# A minibinder for the tube protein TssD

The target was TssD, a type VI secretion system tube protein from an unclassified Dysgonomonas. Its site comprised a β-strand, a neighbouring helix and their adjoining loops. All structures and binding changes described here were computed predictions, not experimental observations.

Target sequence: MFSHKSYLKLGEVTGTDFTSLIKSGYELDDFEYGFQQGIDSTGKAVTEVYGGTLSLTIPTLPPDAIVEWVLNSRKYKSGAVIMLNEQNEPLEKLLFENAACVNMSLDYTQKGRAYITTKVVLQAERLIFDNGFDFDNFWTK

Starting binder, 66 residues: DPSEYAVLRFPRRDLDDGETTELVIPIPDSPDRIAIARSLLDRFLEFAEDDPDDPHSHQVTLQAKN

Backbone model:
């Protein structure tokens, strides 16, 4: 059975040990990121690569900080998604810079027992991966 | 500022054809906006728990203004 935990941490990422993540992070059931590029009718790329979108699933009611963030579309935040191994030690991290929270959905999906998830969509200026890949939208230029 | 919206999705129980109606409630840009949003989310949960027969329609979205 895979039992990997991931956490969203907002702000300056100064503590990624398990105790710090429990205190100040948001546990995630899932996260996704994607990149896309426009193509013409022949299949040739005709646009720059678009990226910086993170989709996160939090298995709780919406945190107050996330509600505030989505309600203030001009508030940009930096942070990280931290992935833990089975021993709850940091395995990988994905840094994001200058992200807006563009969408937040609360889902109630279970008969007989409430199942509550909060899905969050971030649009970041920059994503920085542990493998050295660094994607930048250059919003500040 | 009506730039942020809570989109409440309610199944219309009075319609046998399964039509879904979307209620859009703007949240003003005020000091109370977070409390208003929390209150609306809480009311959504109460409604959803009272109608468990349609779990696929139990979603509410807060959407940032562009």

The binder's third strand paired with the target strand along Met104, Leu106 and Tyr108. The binder's helix covered the target's Leu106 and Tyr108 side chains and reached Asp64, Glu68 and Leu71 on the target helix. Each variant was compared with the best design so far, called the parent sequence.

## 1. H56S + V60I + A64P

With H56S + V60I + A64P, the complex was predicted to be more stable, and this variant became the parent sequence. In the binder's terminal loop, Pro64 lacked the amide hydrogen needed to keep alanine's backbone bond to target Val102, but it still packed against Ser73 and Val102 and also reached Val70. On the binder strand, Ile60 met target Leu106 as valine had, and Ser56 grazed target Tyr108. Better nonpolar packing may explain the gain, although no replacement was tested alone.

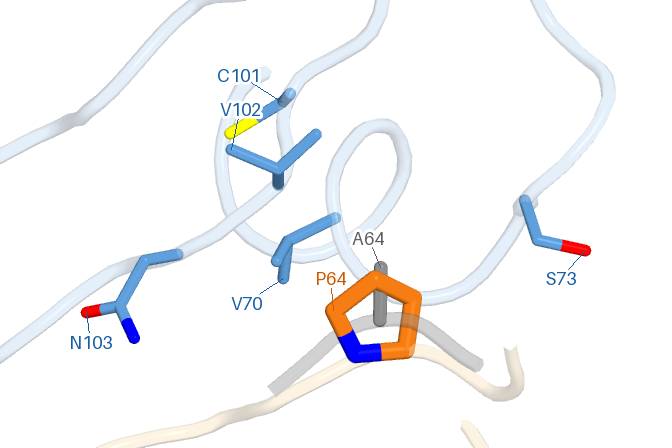
A64P beside target Val70, Ser73 and Val102, with the old side chain gray, the new one orange and target residues blue. Here and below, any dashes link polar atoms that lie close in one sampled model; some don't hold up in repeat predictions, and the text doesn't count them.

## 2. D54E

Once D54E was introduced, the design became a far tighter binder in the model, and the replacement was kept. Asp54, in the loop preceding the binder's third strand, had only brushed target Gln110. Glu54 lay against target Lys111 and hydrogen-bonded to the Gly112 backbone, while binder Ser56 gained a backbone bond with Gln110. The extra methylene probably let the carboxylate reach the target loop and secure this end of the strand pairing.

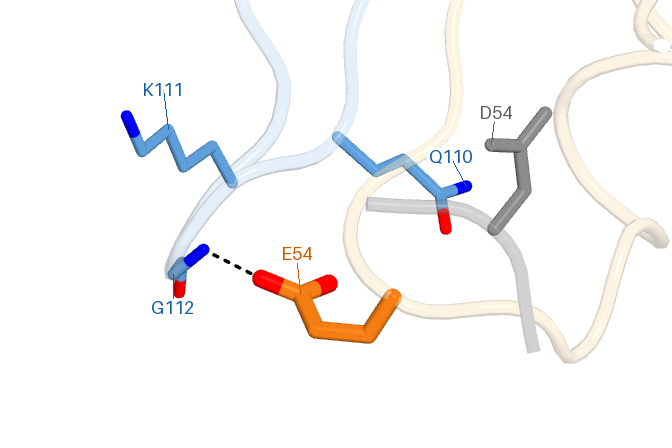
D54E beside target Gln110, Lys111 and Gly112.

## 3. S3D + F10H + E49A

The S3D + F10H + E49A variant was expected to bind about as strongly as the parent sequence, which was retained. Binder positions 3 and 10 had no lasting target contact before or after. On the binder helix, Ala49 gave up most of glutamate's packing against target Tyr108, suggesting that this contact contributed little.

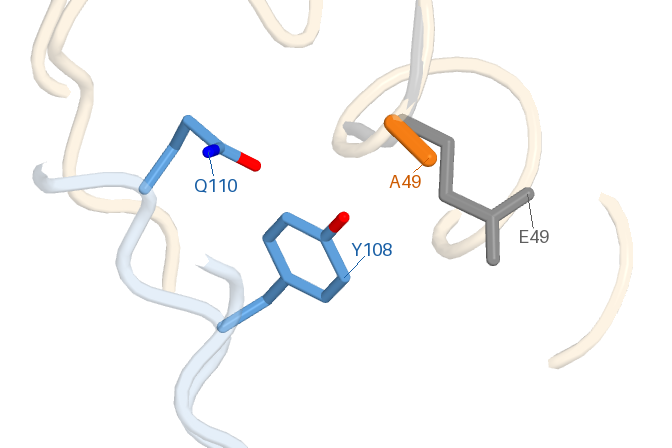
E49A near target Tyr108 and Gln110.

## 4. S57H + L62N + P64N

Given S57H + L62N + P64N, the design was predicted to bind far worse, and it was dropped. In the parent sequence, Ser57 hydrogen-bonded to target Thr109, Leu62 nestled among target Val70, Leu71 and Met104, and Pro64 rested on target Ser73 and Val102. The variant could not be placed reliably, so its contacts were unknown. Two polar amides plausibly suited this largely nonpolar patch poorly.

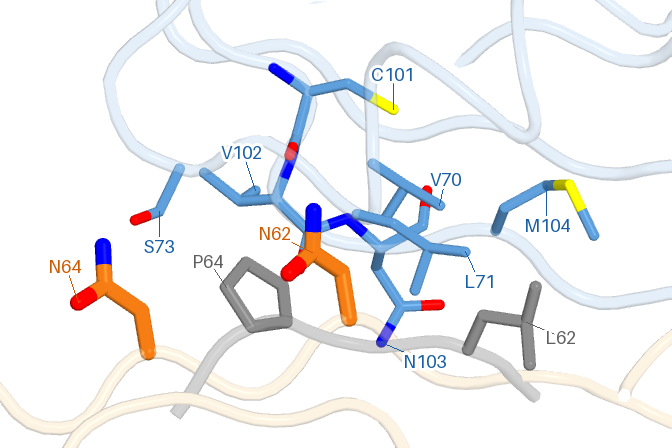
L62N and P64N, overlaid on the parent pose, near target Val70, Leu71, Val102 and Met104.

## 5. L45M

After L45M, the modelled binder held the target about as tightly as the parent sequence, so leucine stayed. From the binder helix, Met45 preserved the contacts with target Leu61 and Leu106 and added Tyr108, while binder Arg38 lost its salt bridge to target Asp64. Either hydrophobic side chain seemed adequate for this surface.

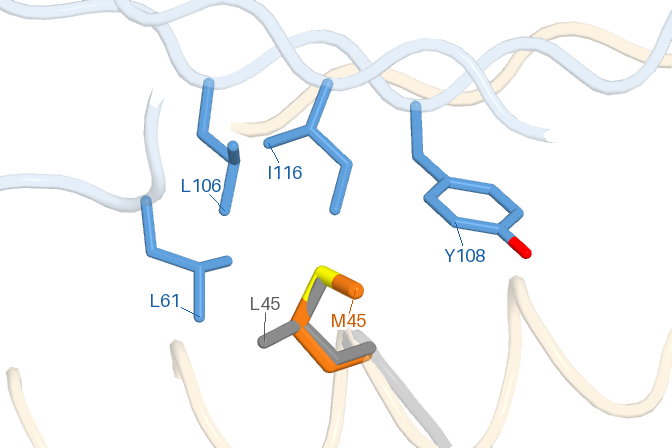
L45M among target Leu61, Leu106 and Tyr108.

## 6. D51R + S56T + Q59T

The binder bearing D51R + S56T + Q59T was computed to engage the target less tightly, and was set aside. Arg51 lost aspartate's faint contact with target Gln110, whereas Thr56 kept its backbone bond there. Thr59 still hydrogen-bonded to target Asp107 but lacked glutamine's packing against Ser105 and Asp107. Binder Glu54 and Pro55 also let go of the target loop at Lys111 and Gly112, which may account for the decline.

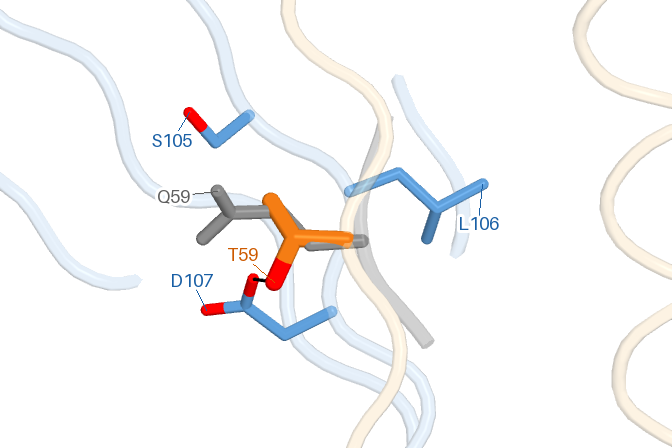
Q59T opposite target Ser105, Leu106 and Asp107.

## 7. E4D + R33Q + E49A

With E4D + R33Q + E49A, the predicted complex was less stable, and the parent sequence stood. Binder Glu4 had leaned on target Leu71, and binder Arg33 had hydrogen-bonded to that residue's backbone. The shorter Asp4 and Gln33 preserved neither interaction, although Ala49 still met target Tyr108. Binder Glu54 and Pro55 again released the target loop, so the cost could have arisen at either end of the interface.

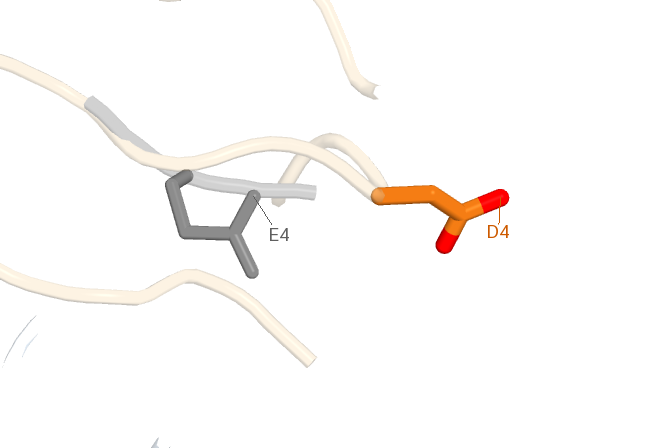
E4D, with the parent binder overlaid on the variant's pose and no target residue near enough to draw.

## 8. E49D + I60V + P64V

Once E49D + I60V + P64V was introduced, the design became a far weaker binder by prediction, and was discarded. Asp49 added a hydrogen bond to target Tyr108, and Val60 maintained the contacts with target Leu106. Val64, however, packed on target Leu71 in place of Val102. Binder Phe44 lost Tyr108, and Glu54 lost its hold on the target loop. Removing the rigid proline may have contributed, but its effect was not isolated.

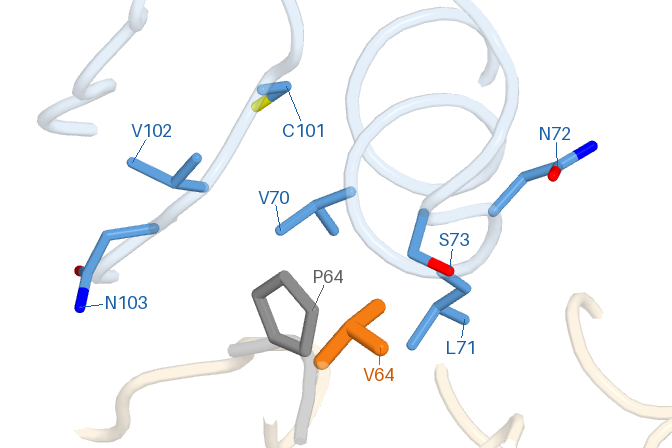
P64V near target Leu71, Ser73 and Val102.

## 9. S56T

The S56T variant was predicted to bind about as strongly as the parent sequence, and serine was retained. Both residues paired with target Gln110 through the backbone, a bond that an added methyl group need not disturb. This replacement alone was therefore unlikely to explain the decline of variant 6.

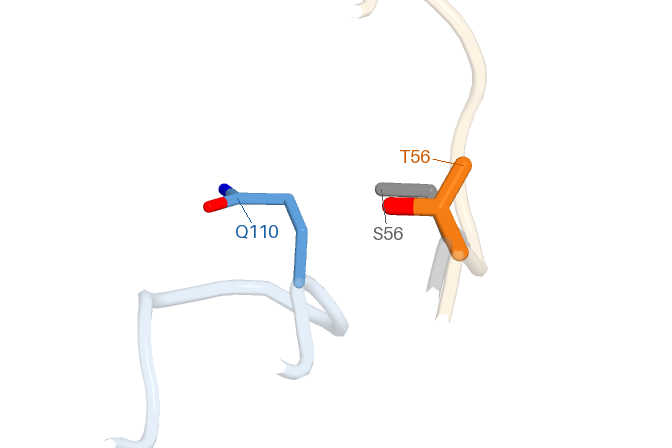
S56T beside target Gln110.

## 10. R33W + R38N + L45V

Given R33W + R38N + L45V, the design was expected to bind far worse, and went no further. On the parent helix, Arg33 had bonded to the target's Leu71 backbone, Arg38 had formed salt bridges with target Asp64 and Glu68, and Leu45 had covered target Leu61 and Leu106. No dependable arrangement emerged for the variant. Removing two positive charges near an acidic helix while shortening a hydrophobic side chain may have been too much together.

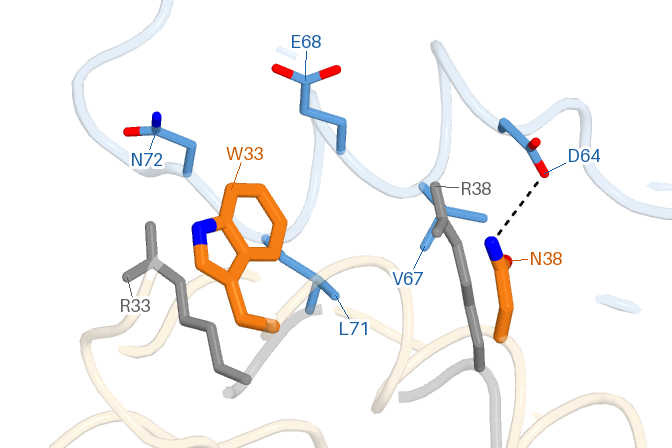
R33W and R38N near target Asp64, Glu68 and Leu71.

## 11. R38H

After R38H, the binder was computed to hold on about as tightly as the parent sequence, which stayed unchanged. His38 gave up the salt bridges to target Asp64 and Glu68 and settled against Val67. Those ion pairs thus appeared replaceable, perhaps because exposed charges interact nearly as well with water.

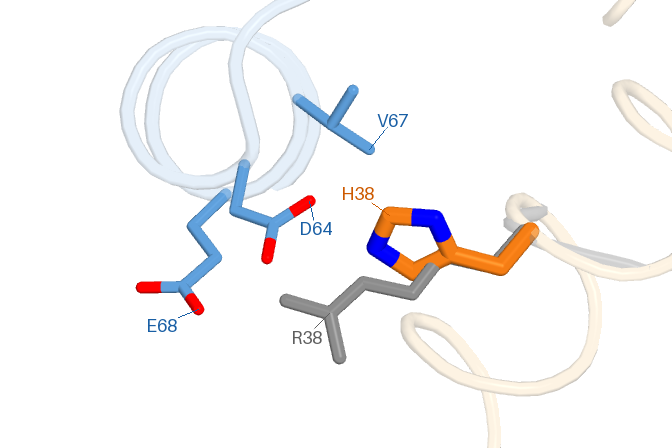
R38H beside target Asp64, Val67 and Glu68.

## 12. L41F + E49Y + S57A

The binder bearing L41F + E49Y + S57A engaged the target far less tightly in the model, and was not kept. Phe41 pressed against target Pro62, Val67, Met104 and Leu106, which leucine had only skimmed. Tyr49 remained on target Tyr108, while Ala57 lost serine's hydrogen bond to target Thr109. Binder Leu45 shifted from target Leu61 and Leu106 to Tyr108, and Glu54 came off target Lys111. The ring at position 41 may have crowded the helix out of its seat.

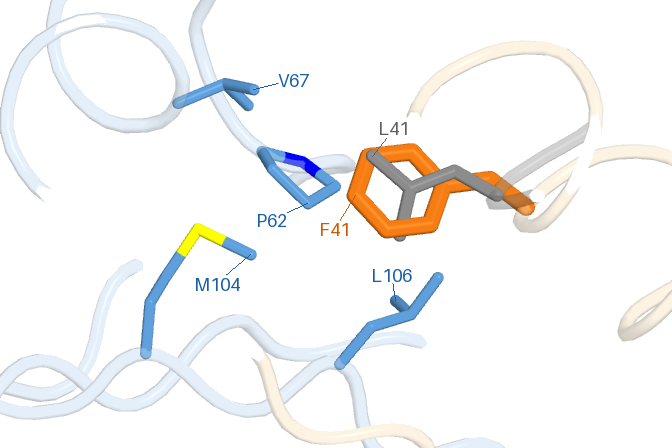
L41F among target Pro62, Val67, Met104 and Leu106.

## 13. E49F

With E49F, the complex was predicted to be about as stable as before, and glutamate stayed. Phe49 scarcely reached target Tyr108, against which Glu49 had packed. As in variant 3, loosening this contact seemed to cost little, and an aromatic ring offered no advantage.

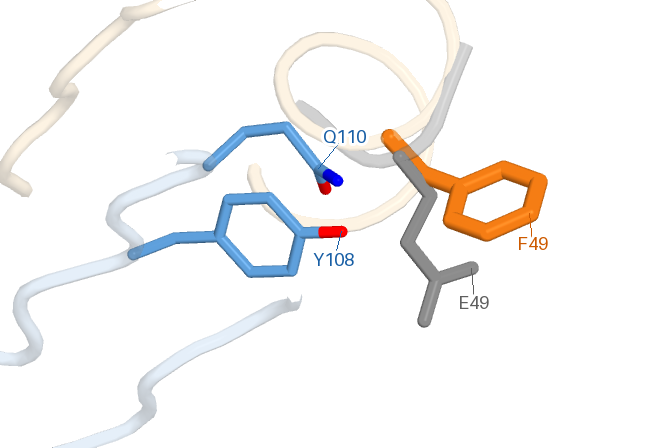
E49F near target Tyr108 and Gln110.

## 14. R33Q + I34A + S56V

Once R33Q + I34A + S56V was introduced, predicted binding became far weaker, and the parent sequence remained. The variant had no trustworthy bound structure. In the parent, Ile34 had covered target Glu68 and Leu71 beside the Arg33 hydrogen bond, so shortening both residues plausibly loosened the grip on the target helix. Valine could in principle preserve the backbone bond from position 56 to target Gln110.

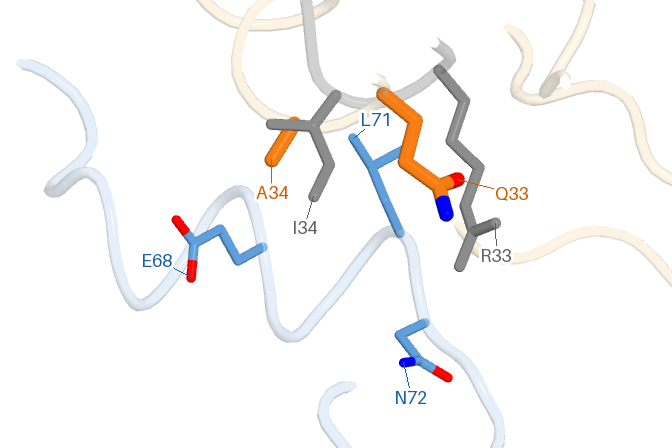
I34A and R33Q near target Glu68, Leu71 and Asn72.

## 15. R33I + E54Y + S57L

The R33I + E54Y + S57L variant was expected to bind far less strongly, and was dropped. Each replacement removed a side chain that had hydrogen-bonded to the target, at Leu71, Gly112 and Thr109 respectively. The more hydrophobic substitutes probably could not reproduce those bonds, although the modelled complex was too uncertain to show this.

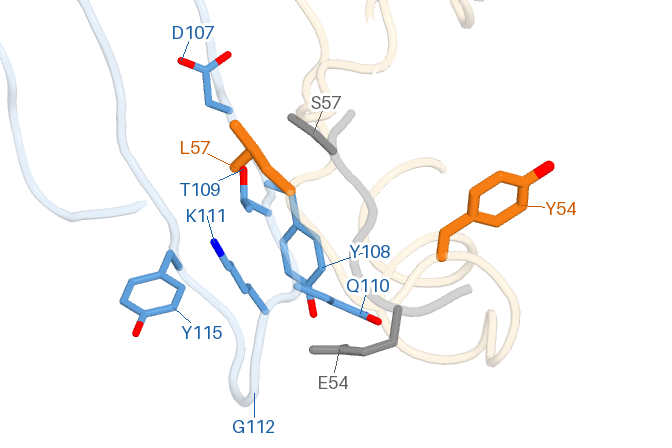
E54Y and S57L, overlaid on the parent pose, near target Thr109, Lys111 and Gly112.

## 16. I27V + D51S + E54F

Given I27V + D51S + E54F, the design was predicted to bind far worse, and was set aside. Its position on the target was unresolved. Binder Ile27 and Asp51 had made only glancing contacts, with target Leu71 and Gln110. Suspicion therefore fell mainly on Phe54, whose ring could neither hydrogen-bond to target Gly112 nor complement the charge of Lys111.

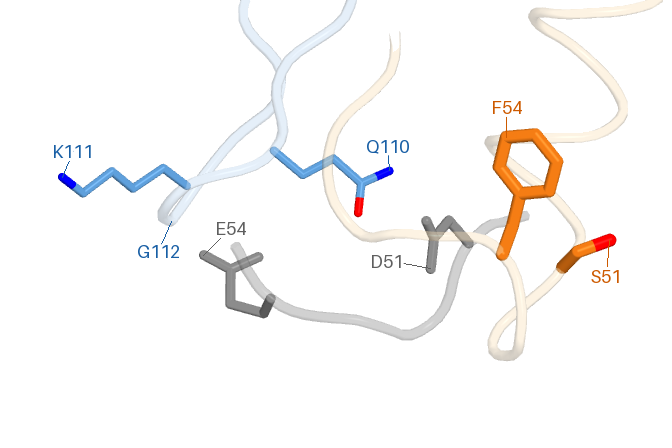
E54F and D51S, overlaid on the parent pose, near target Gln110, Lys111 and Gly112.

## 17. E4D + L41M + Q59T

After E4D + L41M + Q59T, the binder was predicted to hold the target more tightly, and it became the parent sequence. Met41 packed against target Val67, perhaps because its flexible chain fitted where leucine had been loose and phenylalanine bulky. Asp4 kept contact with target Leu71, and Thr59 kept the hydrogen bond to target Asp107. Binder Asp51 and Glu54 gained contacts with target Gln110, and Pro64 with target Val70, while Ser57 lost its bond to target Thr109.

E4D and Q59T had each appeared in a poorer variant, which made L41M a tempting explanation, but no variant isolated it.

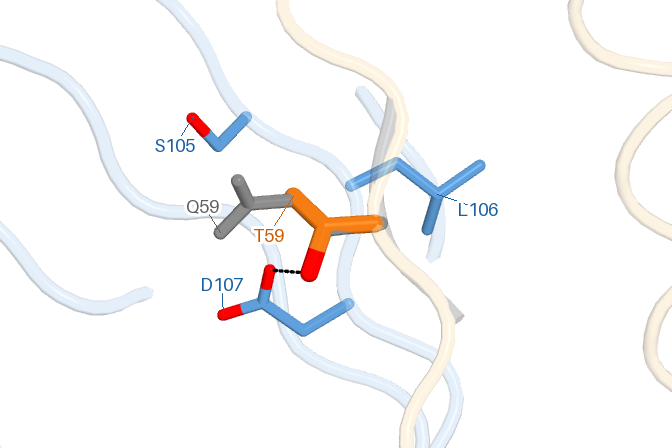
Q59T beside target Ser105, Leu106 and Asp107.

## 18. L45A + E54K + L62E

The binder bearing L45A + E54K + L62E was computed to engage the target far less tightly, and was discarded. With no reliable complex to inspect, chemistry suggested a cost for each replacement. Ala45 offered little cover for target Leu106, Lys54 brought a like charge toward target Lys111, and Glu62 put a carboxylate where leucine had met target Val70, Leu71 and Met104.

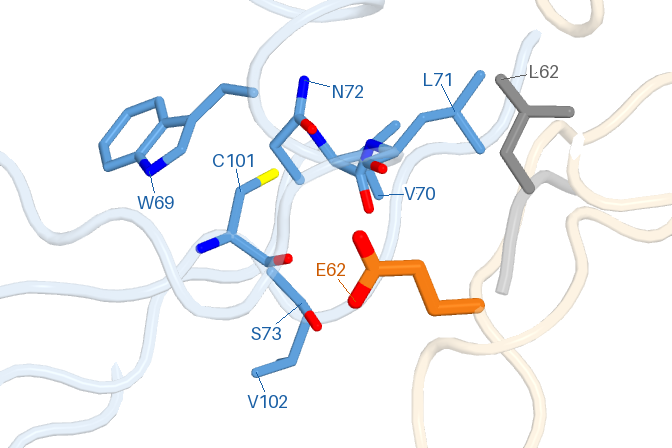
L62E, overlaid on the parent pose, near target Val70, Leu71 and Val102.

## 19. E49R + S56V + P64Q

With E49R + S56V + P64Q, the predicted complex was far less stable, and the parent sequence was retained. Arg49 still lay on target Tyr108, and Val56 still paired with target Gln110. Gln64 traded packing on target Val102 for hydrogen bonds to the Val70 and Cys101 backbone. The binder's backbone bonds from Asp51 to Gln110 and from Lys65 to target Ser73 disappeared. The new bonds may not have repaid the loss of proline's rigidity, although the other replacements could also have contributed.

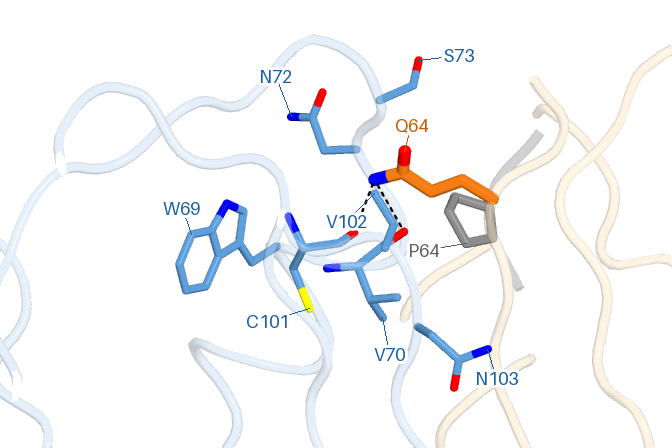
P64Q near target Val70, Ser73, Cys101 and Val102.

## The resulting design

Variant 17 was the best overall and was predicted to bind far better than the starting binder, with a confidently modelled interface. It carried E4D + L41M + D54E + H56S + Q59T + V60I + A64P.

Final sequence: DPSDYAVLRFPRRDLDDGETTELVIPIPDSPDRIAIARSLMDRFLEFAEDDPDEPSSHTITLQPKN

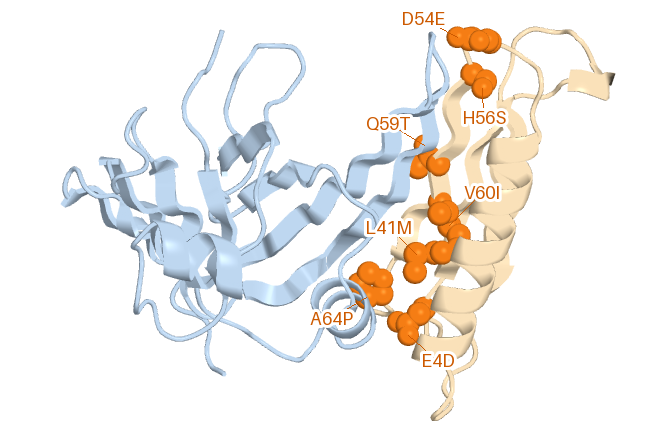
The final complex, with the target pale blue, the binder pale orange and side chains that differ from the start as orange spheres.

## What the predictions favored

The predictions favored a binder strand paired through positions 56, 58, 60 and 62 with target Gln110, Tyr108, Leu106 and Met104. Threonines at 59 and 61 supplied hydrogen bonds to target Asp107 and Ser105. At one end, Glu54 reached the target's Lys111 and Gly112, the only gain traced to a single replacement. At the other, nonpolar Leu62 and Pro64 covered the patch around target Val70 and Val102.

Between these ends, the preferred binder offered hydrophobic side chains: Ile34 for target Leu71, Met41 for Val67, and Phe44, Ile60 and leucine or methionine at 45 for Leu106. Binder Arg33 added hydrogen bonds at the end of the target helix. Position 38 tolerated histidine, 49 alanine or phenylalanine, and 56 threonine.

The choices to avoid were inferred from combined replacements and were thus less certain. They included aromatic or positive residues at 54, polar residues at 62, loss of Pro64, Arg33 or Ser57, smaller side chains at 34 or 45, and a bulky ring at 41.